Substitutions in a minibinder against a Sphingobacterium Rieske domain protein

The starting design was an 81-residue minibinder that laid an N-terminal loop and its first two helices against a Rieske [2Fe-2S] domain protein from Sphingobacterium. All complexes were modelled and all binding outcomes predicted from them, with nothing measured.

Target sequence: MQWIEIPSQFLNKPEEIRLVKVPGLNFCLTKQDGAWVAFSEKCPHAGAPLSTGWCEEGRVICPYHRHAFSLKTGRGDPGQGNFVNLYPLKQDQGKWFVGIDKKWWQKLF

Starting design: NPPILLSPRAVRAFMRAVRRFLREHPEYRRLARRVVDRFMESINSNPEYRRIVERANRARSLDEAEAIFLRALEEFVRRNQ

Co-folded model of the target and the binder:
Amino acid sequence: MQWIEIPSQFLNKPEEIRLVKVPGLNFCLTKQDGAWVAFSEKCPHAGAPLSTGWCEEGRVICPYHRHAFSLKTGRGDPGQGNFVNLYPLKQDQGKWFVGIDKKWWQKLF
Amino acid sequence: NPPILLSPRAVRAFMRAVRRFLREHPEYRRLARRVVDRFMESINSNPEYRRIVERANRARSLDEAEAIFLRALEEFVRRNQ
């Protein structure tokens, strides 16, 4: 797993869903119940940018078709049959990092 | 071992270094995926390569970080023939 620093400008509006673009991963970032959470950029249903959605009751709501996903598990609501990825986060010396388990450098080949 | 932490600049520098490495060392083009995969595995398991990443993170420019990674890739393939 590789840890890439989240630029601090994306941490300054914790109530918003921010689209973070780092080399090797685009993802959504928001603060939920006192903890940062990182998840898929796009809704798995129709590809809507989840940064344009909102959070309710520990879930992110896609703006297109109201698909909802748990920010604790990534699973879609009952009947959806889908999920979003949750990316691990860690703090080190006041900086935040997102963990990337895939071989992000493979896009070079 | 503690986790390896990468700045966004270090990630960009690494990708540029790989492209430059393959341009300057065409004999590795067919093996490029394997070489880079093994290099990245060494960063996680070998203190020498961990220190290279730490130097790249502290680099003052993209060009400096790229040069650090390029030399590390060149040394890696030299040692692992």

The binder's loop ran beside the target's first strand. The backbone of binder L6 hydrogen-bonded to the backbone of target W3 and E5, while binder L5 rested on target W3, D92 and F97. Binder F14, M15 and V18 in helix 1, with A32, V36 and M40 in helix 2, gathered around the target's hydrophobic C-terminal residues W104, W105, L108 and F109. Binder D37 added a salt bridge to target K103 and a hydrogen bond to W105. Each trial was compared with the best design so far, called the working design.

With L5M+L6M in the loop, predicted binding came out weaker than for the working design. The leucines had held the target's strands through packing and backbone pairing, but the variant could not be placed reliably. Flexible methionines may have steadied the loop less well, though neither substitution could be blamed alone.

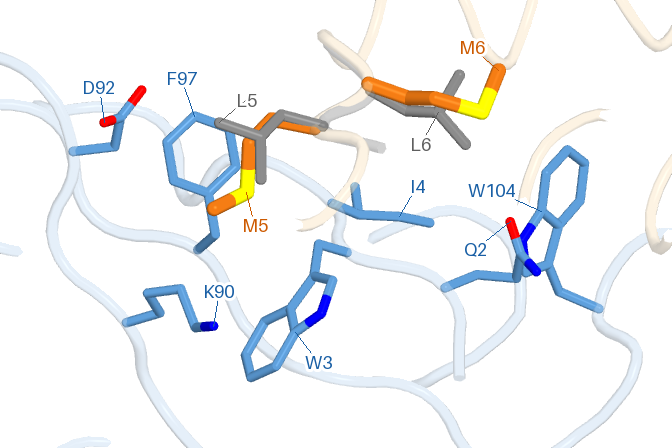
L5M+L6M near target W3, I4, D92 and F97, with old side chains gray, new ones orange and target residues blue. Only one of the repeated predictions is pictured each time, with dashes for its possible hydrogen bonds; only those that persist from model to model count as bonds in the text.

I4M+L22V was predicted to reduce affinity. Binder I4, in the loop, had only grazed target W3, as L22 in helix 1 had grazed target F109. The variant's position was uncertain, and such light contacts did little to explain the loss.

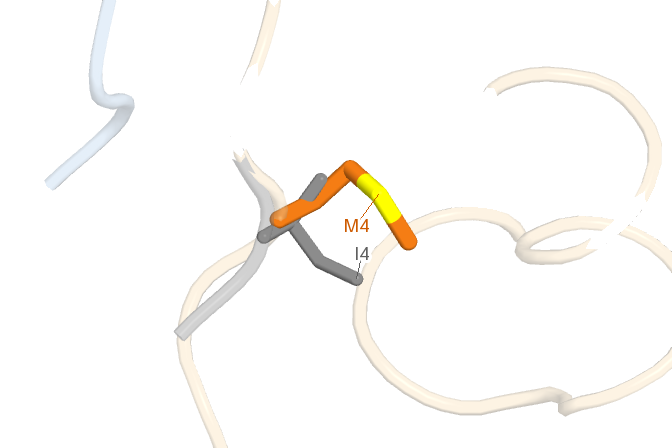
I4M in the binder, with no target residue close enough to draw.

For F14M in helix 1, the predicted outlook was likely neutral. Methionine lay against target W104 as phenylalanine had, suggesting that another sizeable hydrophobic group could replace the ring. Elsewhere, binder E41 gained a salt bridge to target K103, and binder M15 left target K107. The working design kept F14.

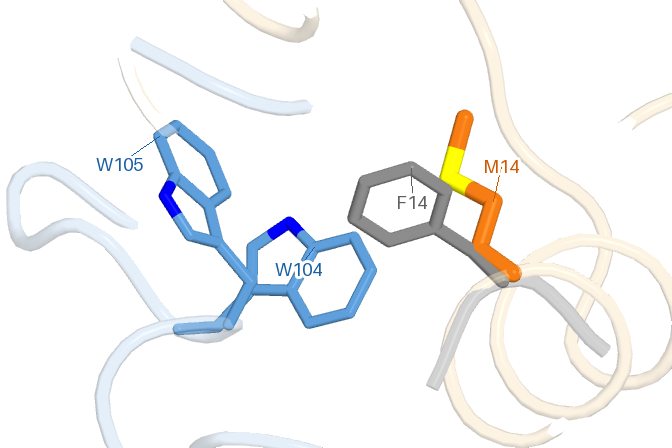
F14M beside target W104 and W105.

L5V+D37Y made for a worse predicted binder. Valine shortened the loop side chain that had reached target W3, D92 and F97, while tyrosine removed the helix 2 carboxylate that had engaged target K103 and W105. Either could have hurt, and no dependable arrangement emerged to separate them.

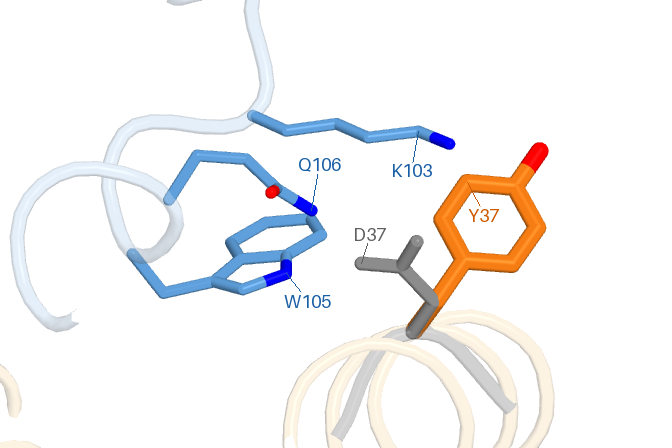
D37Y laid onto the earlier design's pose, near target K103, W105 and Q106.

With V35A+E74R, computed binding came out stronger, and both substitutions entered the working design. Neither position, in helices 2 and 4 respectively, touched the target steadily before or after, so the effect was presumably indirect. Binder P3, F14 and L22 gained packing against target W3, W105 and F109, respectively. Meanwhile binder P8 left target P7, binder M15 left target K107, and binder D37 lost its salt bridge to target K103. Which substitution mattered remained unknown.

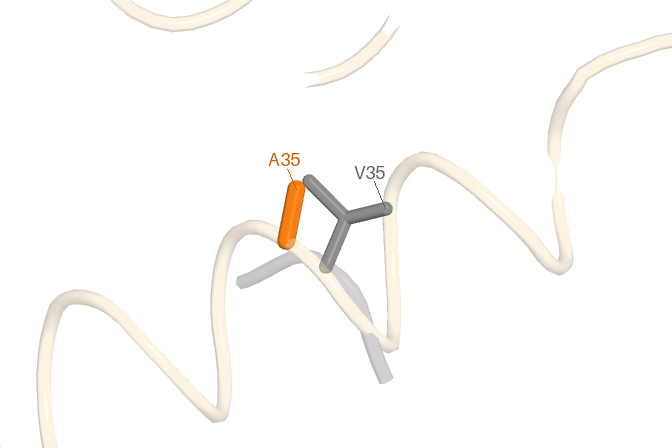
V35A in the binder, with no target residue within drawing range.

A32V in helix 2 was an affinity-reducing substitution in the prediction. Valine met target F109 as alanine had, but the distant loop shifted. Binder P3 lost target W3, binder L5 lost target D92, and binder L6 gave up its backbone bond to target W3 while picking up W104. The extra bulk may have changed how the whole binder sat.

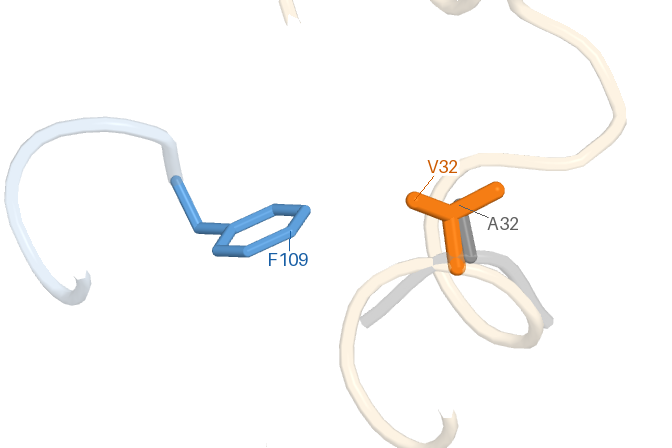
A32V beside target F109, with the old binder laid onto the new pose.

The predicted outlook for L6V+R29I was strongly negative. Binder L6 had paired with the target's strand and leaned on its I4. Binder R29, in helix 2, had lain against target F109 and hydrogen-bonded to its backbone, a bond that isoleucine's side chain cannot make. Both ends of the interface may have suffered, but the variant's placement was too uncertain to tell.

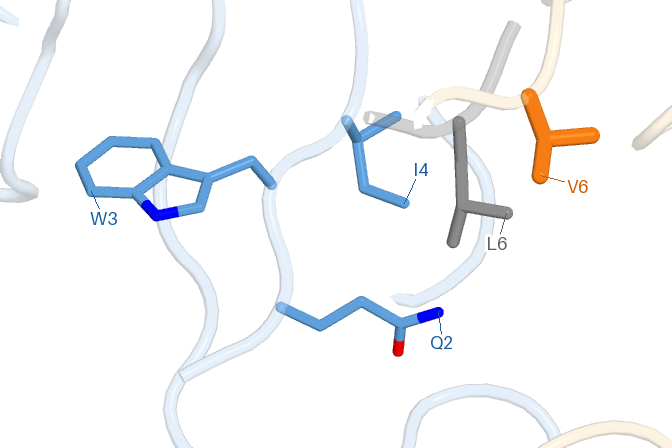
L6V near target Q2, W3 and I4.

L5W made for a worse binder in the model. Leucine had nestled against target W3, D92 and F97, whereas tryptophan found no lasting contact. Binder P3 also left target W3, and binder L6 lost its backbone bonds to target W3 and E5. The indole was probably too large for the site, dislodging the neighbouring backbone as well.

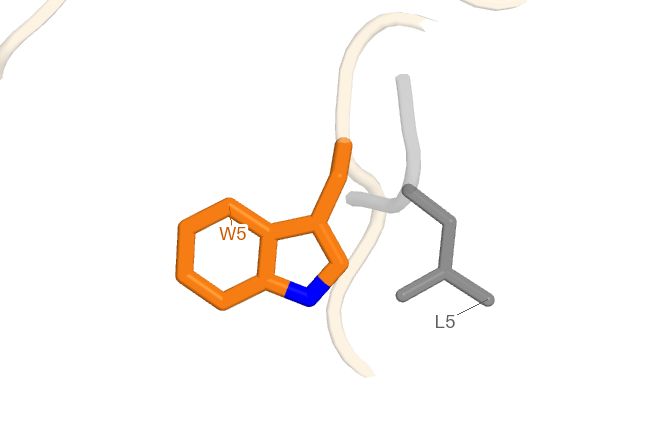
L5W with the old binder laid onto the new pose and no target residue near enough to draw.

With D37F, predicted binding came out far weaker than for the working design. The aspartate had been hydrogen-bonding to target W105 and Q106, and the variant had no well-defined position. A phenyl ring cannot replace those bonds, so this spot in helix 2 seemed to need a small polar group, consistent with the earlier trial containing D37Y.

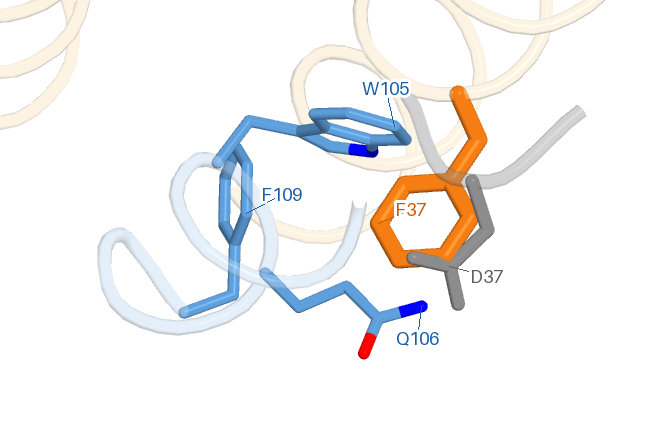
D37F near target W105, Q106 and F109.

L6F was computed to lower affinity. The loop kept its backbone bonds to target W3 and E5, but phenylalanine lost the packing that leucine had made against target I4. Side-chain shape apparently mattered even at a position that bonded through its main chain.

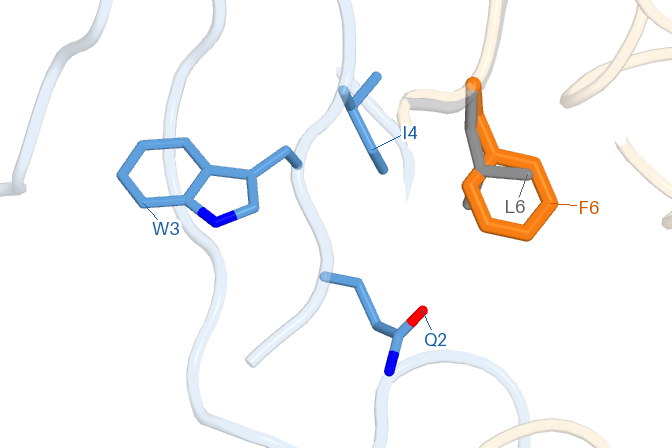
L6F beside target Q2, W3 and I4.

For V36R in helix 2, the modelled outlook was sharply negative. Valine had sat against the rings of target W105 and F109, and the arginine variant could not be docked with confidence. Burying a long, charged side chain among those rings would probably be costly in both space and lost hydration.

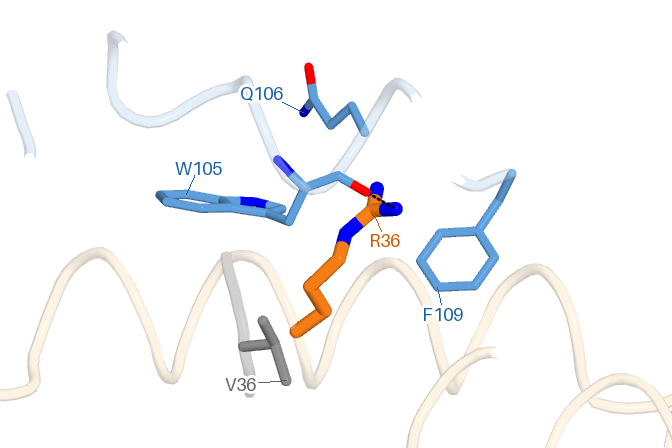
V36R near target W105, Q106 and F109.

M15W+A32Y made for a far worse predicted binder. Binder M15 in helix 1 had fitted against target P23, W104 and L108, and binder A32 in helix 2 against target F109. The new contacts could not be trusted, but crowding was a plausible cause, since even valine had been unfavorable at position 32. The share due to M15W was unresolved.

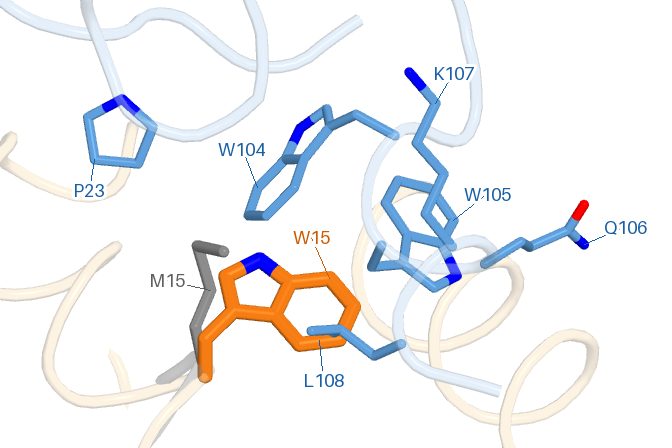
M15W laid onto the earlier design's pose, near target P23, W104, W105 and L108.

With N44D in helix 2, predicted binding came out stronger, and the substitution joined the working design. Asparagine and aspartate both merely brushed target M1, so the contacts did not explain the gain. Attraction between the new negative charge and the target's amino terminus was one possibility.

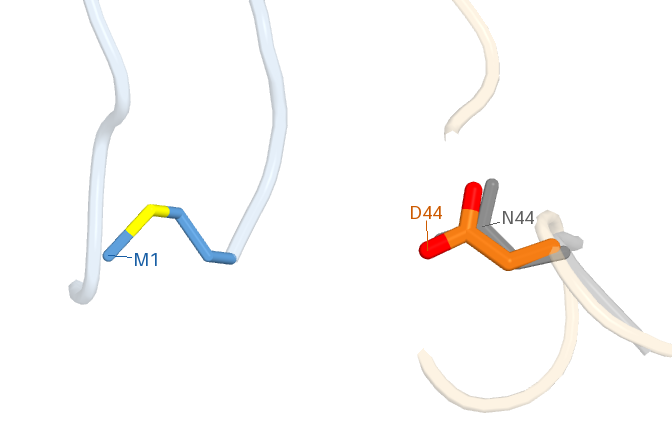
N44D beside target M1.

P3D in the loop was predicted to be affinity-reducing. Proline had rested on target W3, whereas aspartate hydrogen-bonded to target W104. Binder L6 lost its backbone pairing with target W3 and E5, and binder V11 lost target I4. Proline's rigid ring may have kept the loop aligned, a role for which the new bond apparently did not compensate.

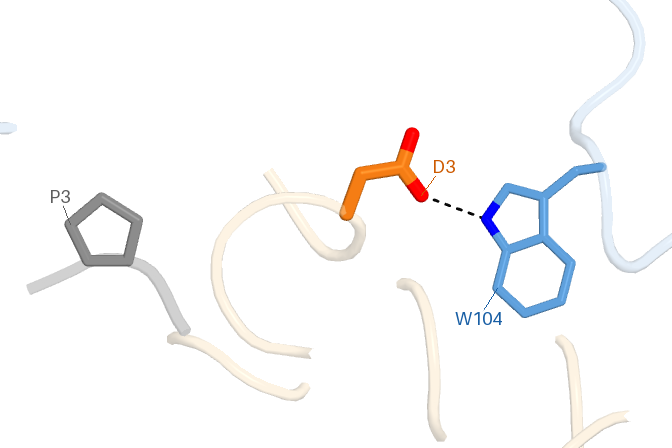
P3D near target W104, with the old binder laid onto the new pose.

The computed outlook for V36I was likely neutral, and valine stayed. Isoleucine touched the same target residues, W105 and F109. Set beside V36R, this suggested that the site had room for an extra carbon provided the side chain remained hydrophobic.

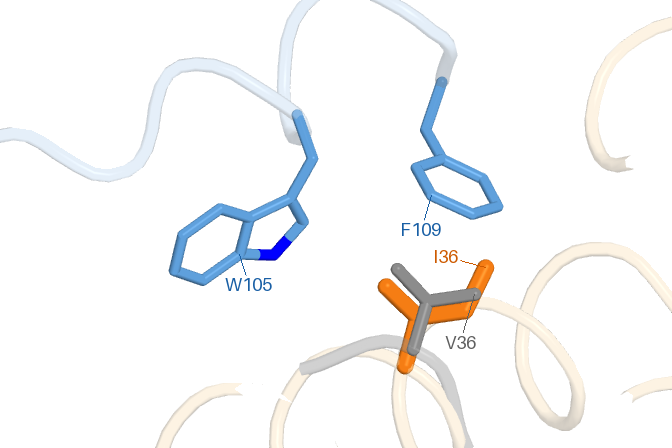
V36I beside target W105 and F109.

P8H in helix 1 made for a far better predicted binder and was carried forward. In the working design, proline had only leaned on target E5. Histidine kept that contact, added a hydrogen bond to E5 involving the backbone, and reached target P7. Unlike proline, histidine can donate hydrogen bonds, and it may have extended the grip on the target's strand that began at binder L6.

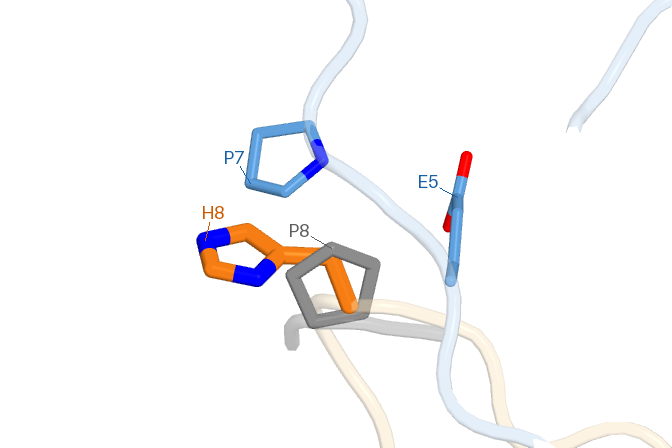
P8H beside target E5 and P7.

With L6E+V36E, modelled binding came out far weaker than for the working design. Binder L6 had covered target I4, and binder V36 had covered target W105 and F109. No reliable complex emerged, probably because charged carboxylates suit these nonpolar surfaces poorly, although their separate costs were unknown.

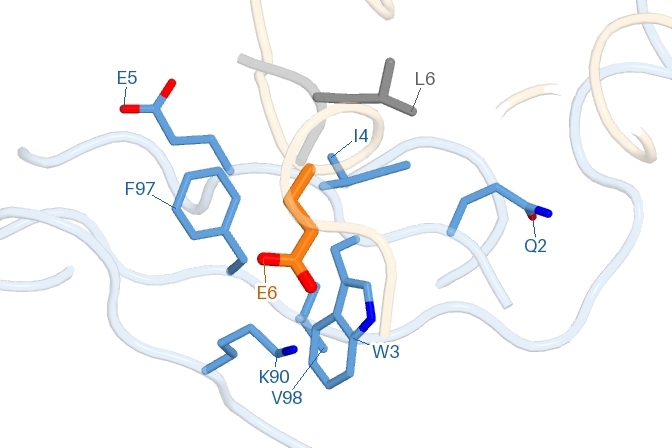
L6E laid onto the earlier design's pose, near target Q2, W3, I4 and E5.

R19L+D37N was predicted to be affinity-neutral and was not kept. Leucine in helix 1 met target L108 as arginine had, and asparagine in helix 2 preserved the hydrogen bond to target W105. Unless opposing effects cancelled, packing at position 19 and hydrogen bonding at position 37 mattered more than either charge.

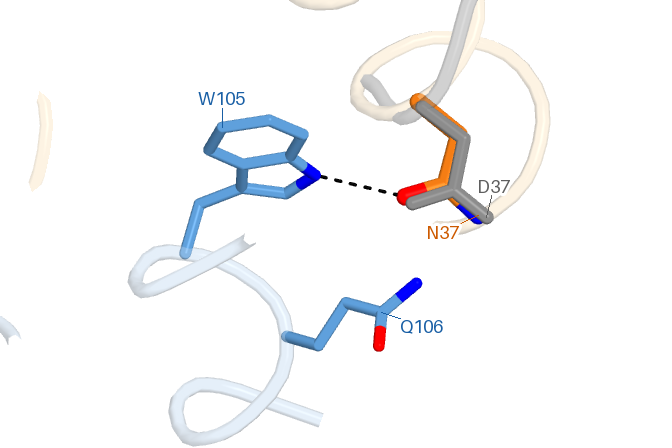
D37N beside target W105 and Q106.

The best design overall carried P8H+V35A+N44D+E74R. It was predicted to bind far better than the starting design, and its interface was modelled with confidence.

Final design: NPPILLSHRAVRAFMRAVRRFLREHPEYRRLARRAVDRFMESIDSNPEYRRIVERANRARSLDEAEAIFLRALREFVRRNQ

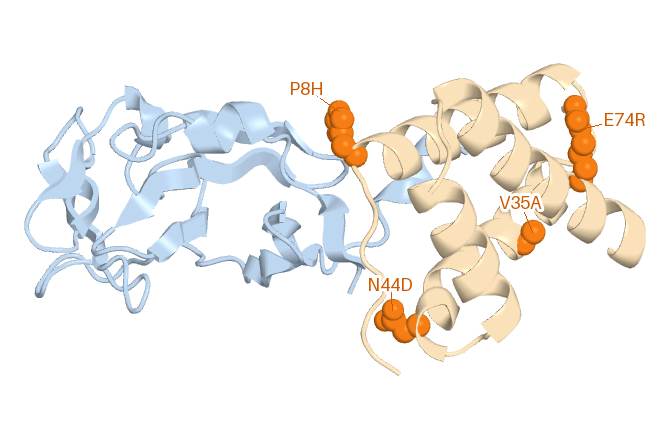
The whole final complex, with the target pale blue, the binder pale orange and side chains that differ from the start as orange spheres.

The predictions favored a binder that held both the target's N-terminal strand and its aromatic C-terminal end. Along the strand, they favored proline at binder position 3, leucine at 5 against target W3, D92 and F97, and leucine at 6, pairing through its backbone while covering target I4. Histidine at binder position 8, against target E5 and P7, gave the largest predicted gain. Aspartate at 44 also helped, as did A35 and R74 taken together, for reasons the contacts left unclear.

Around target W104, W105, L108 and F109, the favored binder surface was hydrophobic and closely fitted: phenylalanine or methionine at 14, a small alanine at 32, and valine or isoleucine at 36, supported by M15, V18, L22 and M40. Position 37 appeared to need a small hydrogen-bonding partner for target W105, such as aspartate or asparagine, while binder R29 and E41 supplied polar links to target F109 and K103. The predictions argued against aromatic rings at binder positions 5, 6 and 37, extra bulk at 32, charge at 36, and substitutions that pulled the loop's backbone away from the target's strand.